Researcher: The target is a transcription elongation factor from a Saprospirales bacterium, possibly just one domain: MKRNPKKEIFDACVKRQEELIDNFTNEIETVEKEMNDRDNMPSQTDHNPAAEQLAMYNELKKELEFLKYEMRVLEELDIEKEYTEVAPGAVVVTDKRTFFVCVSIEEVGISGDKKVFGLSTEAPIYASMKGKKKGEDFQFRSYHYKVLDVY

The starting design is a 94-residue minibinder: MSFFLFDEDEDEDLDPEEFRELRRRRTRRAKEILRENPDAPSSIFLELLKELVRWEKPYRPSPFFDKDEFGKELRELLEVYEEAERKERRRRRR

A model of the two together, with the target as the first chain:
């Protein structure tokens, strides 16, 4: 089976992460605009609706900072290194899914009508595949995976 | 008021489509709770936000967690809250 170049997989993951960062940035700007448009006049009650919007803003900001942290993890990978066993920076081809061990990124499309998942080393499924080599198996949940290639 | 929107253990083994459907159900339920409790929308919104965020954080490492959909769902909940607040303000003026 032909390997997709690791750079292609990496570039697809970076593009997806950039899109996520852009989406969260836009959501934060929308919340900021709505906070400003509430007239800055407080309610007559003891409830402070601005506090709830501020809480929402802060949660979105935390998620954006985490997404930016994940982008830094991606950018620090050595994509020129080739692997024989599952480790950070490896591409893991299985009979079910293909993973790139970096950060959590849901399914991205790559050439050949193939799909890849970004996989964090913190994910439970990573614990099941760590250190596996081509030709070995692992189990996660009720499914068995066959490792077809590692690079 | 505490809402049991989620049991953290229920979601550990879901595939990607099951994760998306469960997330949609949770958001829909949160919107319903907010609409069913129009007298104190601010306090209910805050509790719902805290529960949704608490649930999502442990699952962020999963390759099946859709980070973009999480943000969209939070935005939708905020919109329902803001509508409830506008209606509450109008009722006080009458």
């Amino acid at each position: 089976m032909k390997r997709n170049p690791k750079k292609e997989i990496f570039d697809a993951c970076v593009k997806r992460q950039e899109e996520l960062i852009d989406n969260f940035t836009n959501e934060i700007e929308t919340v900021e605009k709505e906070m400003n448009d509430r007239d800055n006049m407080p309610s007559q009650t003891d409830h402070n609706p601005a506090a709830e919007q501020l809480a929402m803003y802060n949660e979105l900001k935390k998620e954006l900072e985490f997404l930016k942290y994940e982008m830094r993890v991606l950018e620090e990978l050595d994509i020129e290194k080739e692997y024989t066993e599952v480790a950070p920076g490896a591409v893991v081809v299985t009979d079910k899914r293909t993973f790139f061990v970096c950060v959590s990124i849901e399914e991205v499309g790559i050439s050949g009508d193939k799909k890849v998942f970004g996989l964090s080393t913190e994910a439970p499924i990573y614990a099941s595949m760590k250190g596996k080599k081509k030709g070995e198996d692992f189990q996660f949940r009720s499914y068995h995976y066959k490792v077809l290639d590692v690079y | 008021m505490s809402f049991f929107l989620f049991d953290e253990d229920e979601d550990e083994d879901l595939d990607p489509e099951e994760f998306r459907e469960l997330r949609r159900r949770r958001t829909r339920r949160a919107k319903e709770i907010l609409r069913e409790n129009p007298d104190a929308p601010s306090s209910i919104f805050l509790e719902l936000l805290k529960e949704l965020v608490r649930w999502e954080k442990p699952y962020r490492p999963s390759p099946f967690f859709d980070k973009d959909e999480f943000g969209k769902e939070l935005r939708e909940l905020l919109e329902v809250y803001e509508e409830a607040e506008r209606k509450e303000r109008r009722r006080r003026r009458r």

What is the site like?

Modeller: The target's helices offer hydrophobic F24, M56 and F66 among acidic E27, E52 and E59. Its strands contribute R97, F99, F117 and L119, with S104 in a loop. Every structure and effect here is computed, a prediction of the interface rather than a measurement. The starting design, our baseline, has no reliable placement on the target.

Researcher: What does F45H+E85W do to the binder?

Modeller: The predicted effect is negative. Helix 2 trades a phenyl ring for a more polar one, and helix 3 trades an acid for a bulky aromatic. Neither design docks reliably, so contacts cannot explain the result.

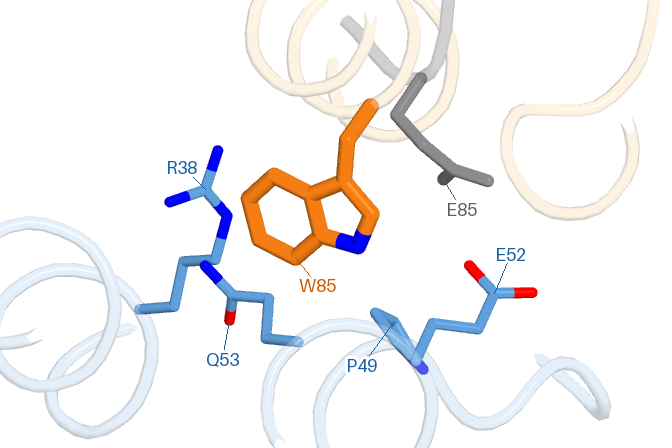
E85W near target R38, E52 and Q53, with the old side chain gray, the new one orange and target residues blue, as in all close-ups. Here and below, any dashes link polar atoms that lie close in one sampled model; only those that persist from model to model count as bonds in the text.

Researcher: And F45N+R89H?

Modeller: The modelled interface deteriorates. Helix 2 loses the same ring, now for a small amide, and helix 3 gives up a positive charge. The placement remains uncertain.

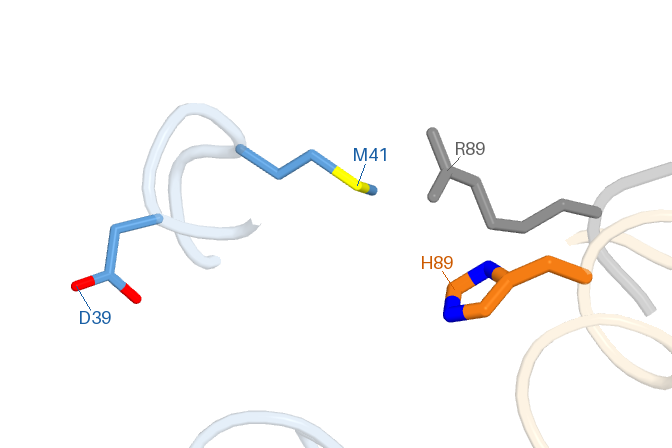
R89H with target D39 and M41.

Researcher: How does F64A+R75K fare?

Modeller: Its predicted effect is negative. A loop aromatic shrinks to a methyl group while helix 3 keeps its charge, but there are no dependable contacts to interpret.

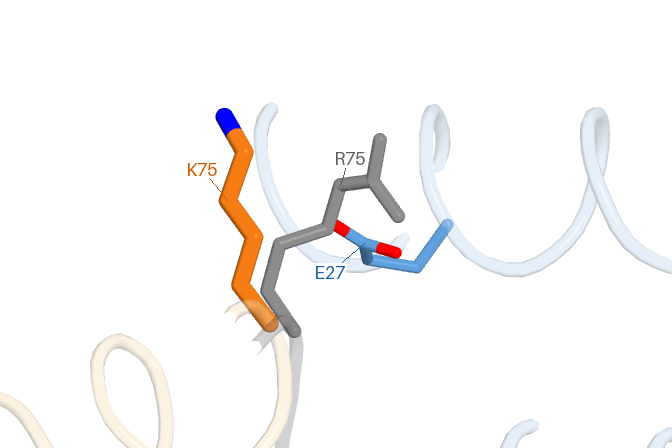
R75K with target E27, the old binder laid onto the new pose.

Researcher: What about W55E+P61H?

Modeller: The modelled interface is essentially unchanged. An acid in helix 2 and a histidine in the following loop leave the binder unsettled, so the baseline stays.

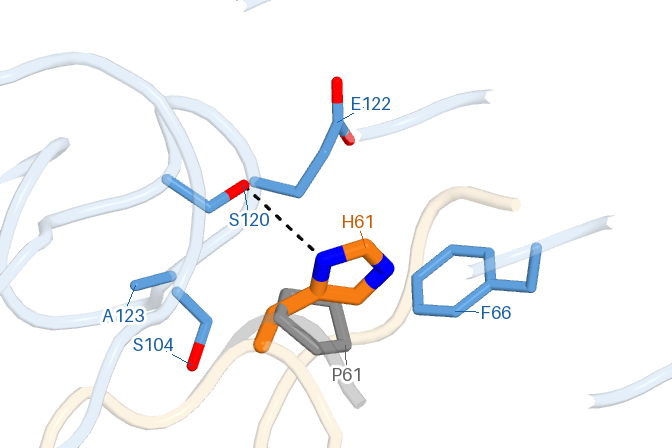
P61H with target F66, S104 and E122.

Researcher: V53I+P63M?

Modeller: Here the modelled interface deteriorates. Both swaps add hydrophobic bulk, in helix 2 and the loop respectively, without producing a trustworthy pose.

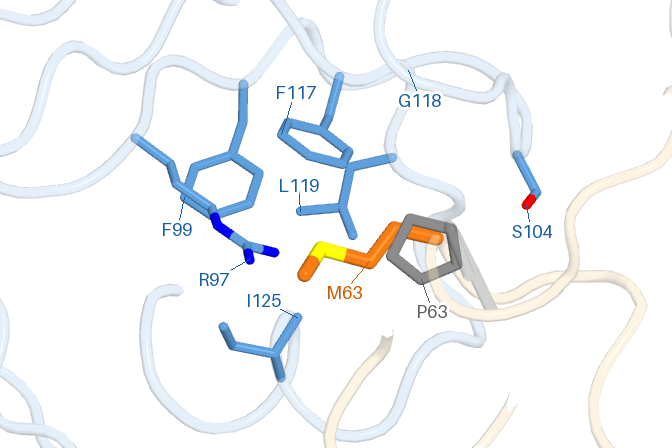
P63M with target F99, F117 and L119.

Researcher: What happens with R60M+K67M?

Modeller: The predicted effect is negative. Methionines replace positive charges in the loop and helix 3. That might suit an acidic site poorly, though no reliable pose supports the idea.

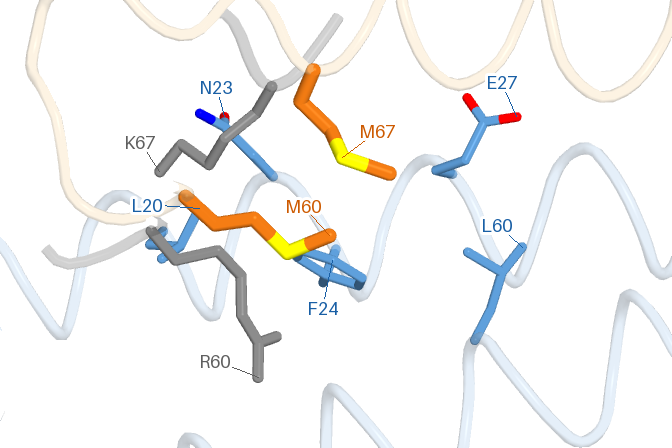
K67M and R60M with target L20, F24 and E27, the old binder laid onto the new pose.

Researcher: And R20W+L78V?

Modeller: The modelled interface deteriorates. Helix 1 exchanges a charge for an aromatic, and helix 3 gains a valine, which is less suited to helices than leucine. With docking unresolved, the cause is unclear.

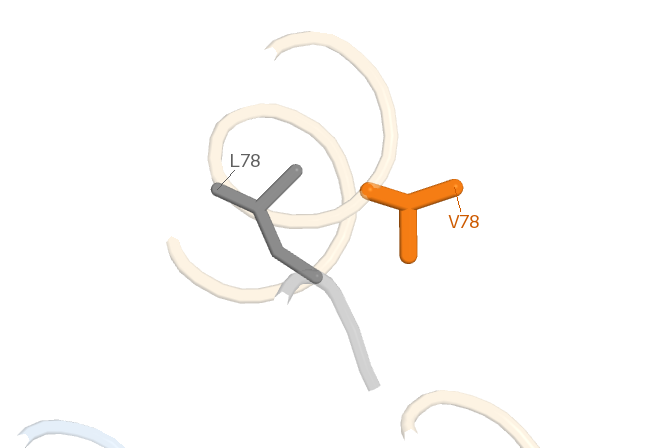
R20W's partner swap L78V, with the old binder laid onto the new pose and no target residue close enough to draw.

Researcher: What does P61Y+E85D do?

Modeller: The predicted effect is strongly positive, and this variant becomes the baseline. The binder now has a credible pose. Y61 in its loop rests against target F66 and E122, while D85 in helix 3 hydrogen-bonds to target H47. An aromatic contact and a polar one may anchor separate parts of the binder, but neither swap can be credited alone.

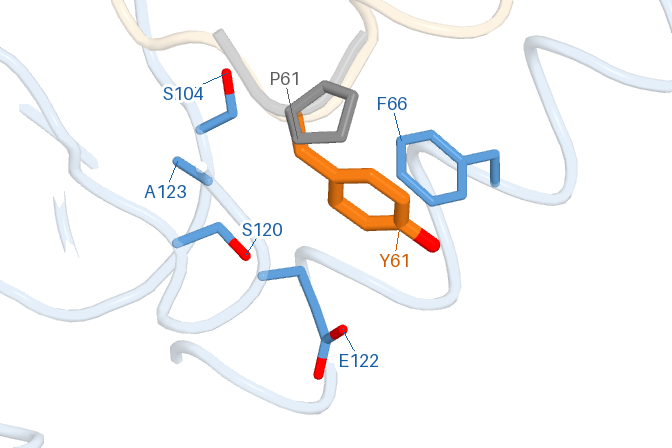
P61Y with target F66, S120 and E122.

Researcher: From there, what about S62L+L78Y?

Modeller: The modelled interface deteriorates sharply, and the pose becomes unreliable. In the baseline, the backbone of loop residue S62 hydrogen-bonds to target S104, and L78 in helix 3 lies against target Q53 and M56. Larger side chains may crowd either spot.

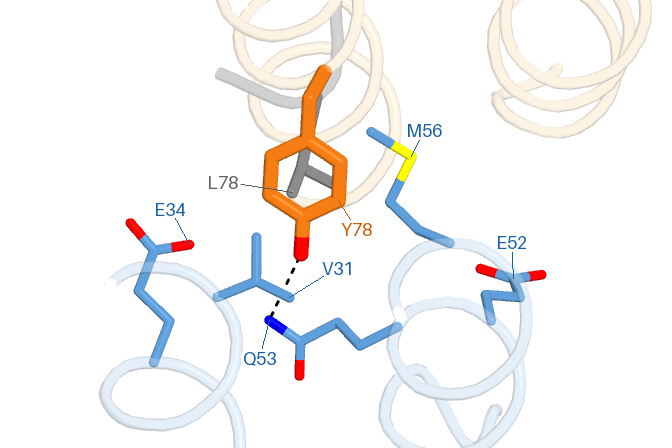
L78Y with target E52, Q53 and M56.

Researcher: D11W+S42R?

Modeller: The predicted effect is negative. Binder loop position 11 has no lasting target contact with either residue. In helix 2, the hydrogen bond from S42 to target E52 gives way to packing and a salt bridge from R42. That looks favorable, so the contacts do not explain the decline.

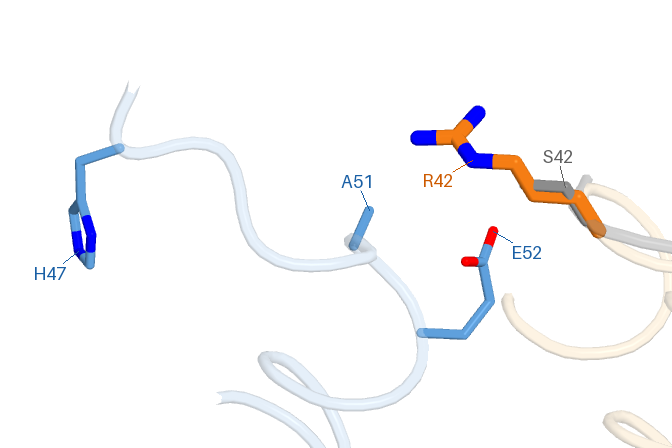
S42R with target H47, A51 and E52.

Researcher: How does E17R+K72L compare?

Modeller: The predicted effect is about neutral, and the baseline stays. Position 17 in helix 1 makes no consistent contact either way, while helix 3 loses only a glancing touch from K72 to target E27. Elsewhere, binder E12 and D13 reach target R141 and the R60 backbone bonds to target S104, but binder L49 leaves target M56. The swapped positions seem peripheral.

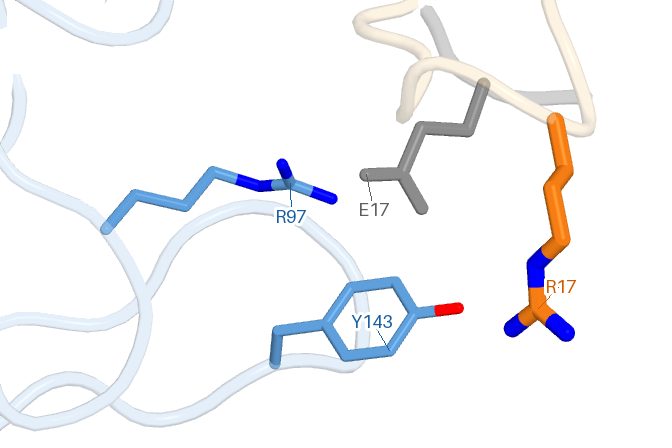
E17R with target R97 and Y143.

Researcher: What about V53N+P63W?

Modeller: A large deterioration of the modelled interface follows. In helix 2, position 53 switches from packing against target E59 to hydrogen-bonding with it. Loop residue P63 sits on target F117, L119 and I125, whereas W63 lies on R97, F99 and F117, and binder F64 loses R97 and F117. The tryptophan plausibly displaces its neighbor, though N53 may contribute to the loss.

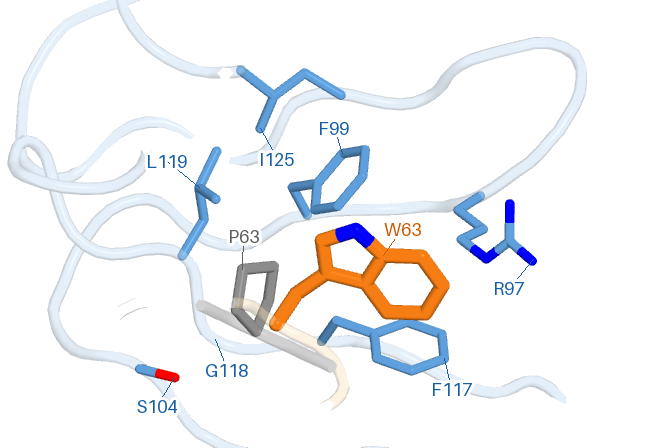
P63W with target R97, F99, F117 and L119.

Researcher: And P63A+R75Y?

Modeller: The predicted effect is strongly negative, with no dependable pose left. Alanine offers the target's hydrophobic patch less surface and rigidity than proline. In helix 3, tyrosine cannot reproduce the salt bridge from R75 to target E27. Either loss could be responsible.

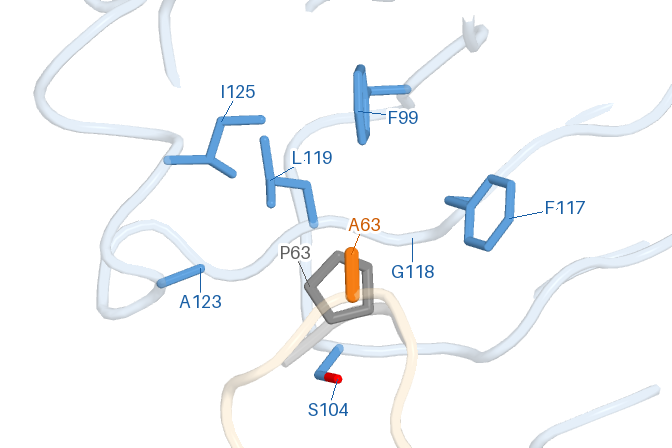
P63A with target F117, L119 and I125.

Researcher: What does P63I+G71M give?

Modeller: The modelled interface deteriorates, and the pose shifts. I63 keeps target I125 but loses F117 and L119. In helix 3, G71 only grazes target F24, whereas M71 rests on L20 and F24. Helix 2 also moves: binder S42, F45 and L46 leave target E52, S43 meets it, and L46 reaches target A55 and M56. Proline's compact ring may fit its patch best, although every replacement comes with a second swap.

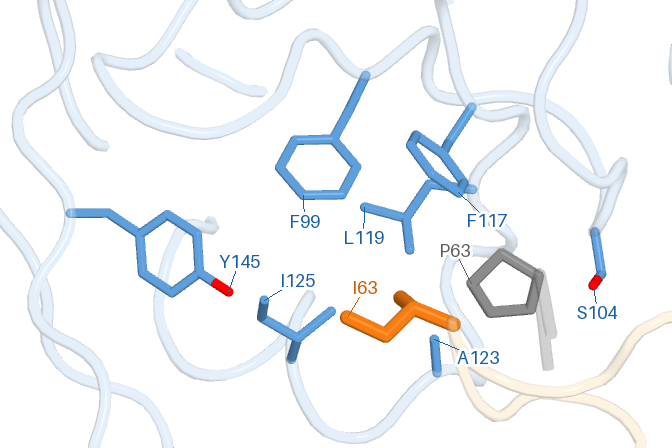
P63I with target F117, L119 and I125.

Researcher: L49F+G71R?

Modeller: The modelled interface improves greatly, making this variant the baseline. In helix 2, F49 touches target A55, M56 and E59 as leucine does, but with a broader side chain. R71 lies along target N23, F24 and E27 and forms a salt bridge with E27. Binder P16 also gains target R97 and F117, and binder D68 gains target N23. Arginine seems to suit a spot that is both hydrophobic and acidic, but its share cannot be separated from that of F49.

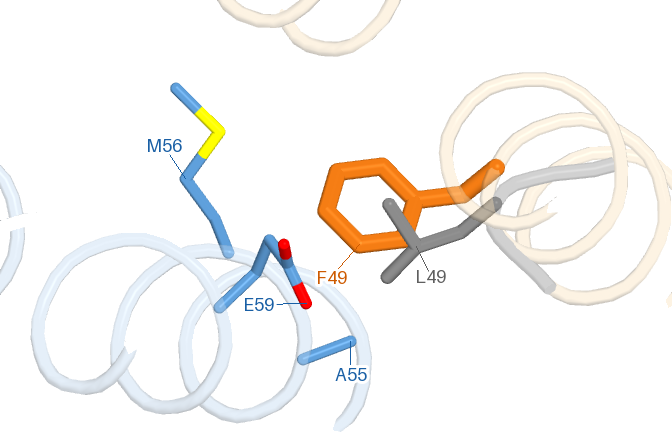
L49F with target A55, M56 and E59.

Researcher: And D15E+S62D?

Modeller: The predicted effect is strongly negative. Binder loop residue D15 brushes target R97 and Y143, while E15 settles against Y143. D62 preserves the backbone hydrogen bond to target S104. Farther away, binder F45 and L78 lose target E52, and binder D68 loses target N23. A new charge at 62 might unsettle the fit, but the local contacts do not show why.

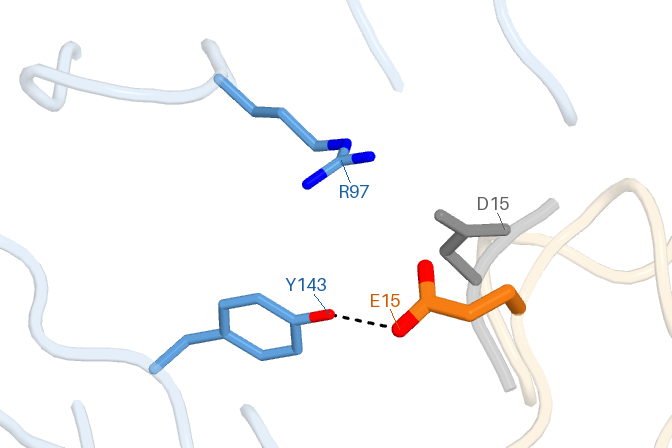
D15E with target R97 and Y143.

Researcher: Which design is best overall?

Modeller: The one carrying L49F+P61Y+G71R+E85D, whose predicted interface is confident and greatly improved over the start: MSFFLFDEDEDEDLDPEEFRELRRRRTRRAKEILRENPDAPSSIFLELFKELVRWEKPYRYSPFFDKDEFRKELRELLEVYEEADRKERRRRRR

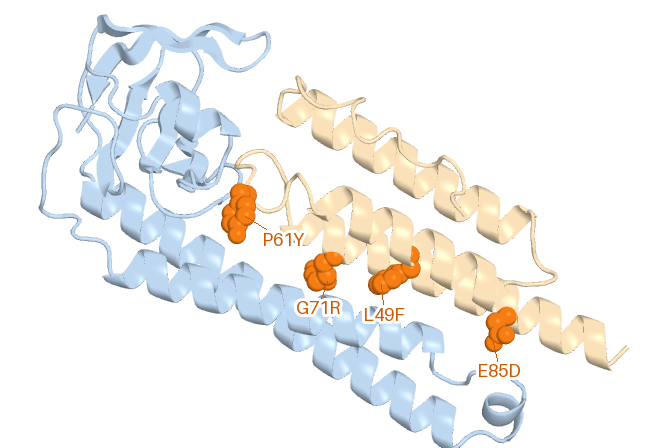
The final complex, with the target pale blue, the binder pale orange and side chains that differ from the start as orange spheres.

Researcher: What does this target want from a binder?

Modeller: The predictions favor a loop with aromatics around a compact core. Binder Y61 meets target F66 and E122, the S62 backbone bonds to S104, P63 covers F117 and L119, and F64 lies on R97, F99 and F117. On the binder's helices, they favor hydrophobic F49 and L74 against target M56, and F45, L46 and L78 against target E52, with small, polar S42 hydrogen-bonding to it.

Complementary charges complete the modelled interface. Binder R71 and R75 pair with target E27, R20 with E106, R60 with E63, and K67 with E70. Binder D66 pairs with target R16, and D85 now with R38.

The predictions argue against replacing P63, putting leucine or aspartate at 62, adding bulk at 42 or 78, or removing the charge at 75, though each warning rests on paired swaps. A new salt bridge or added hydrophobic contact does not by itself ensure a better modelled interface.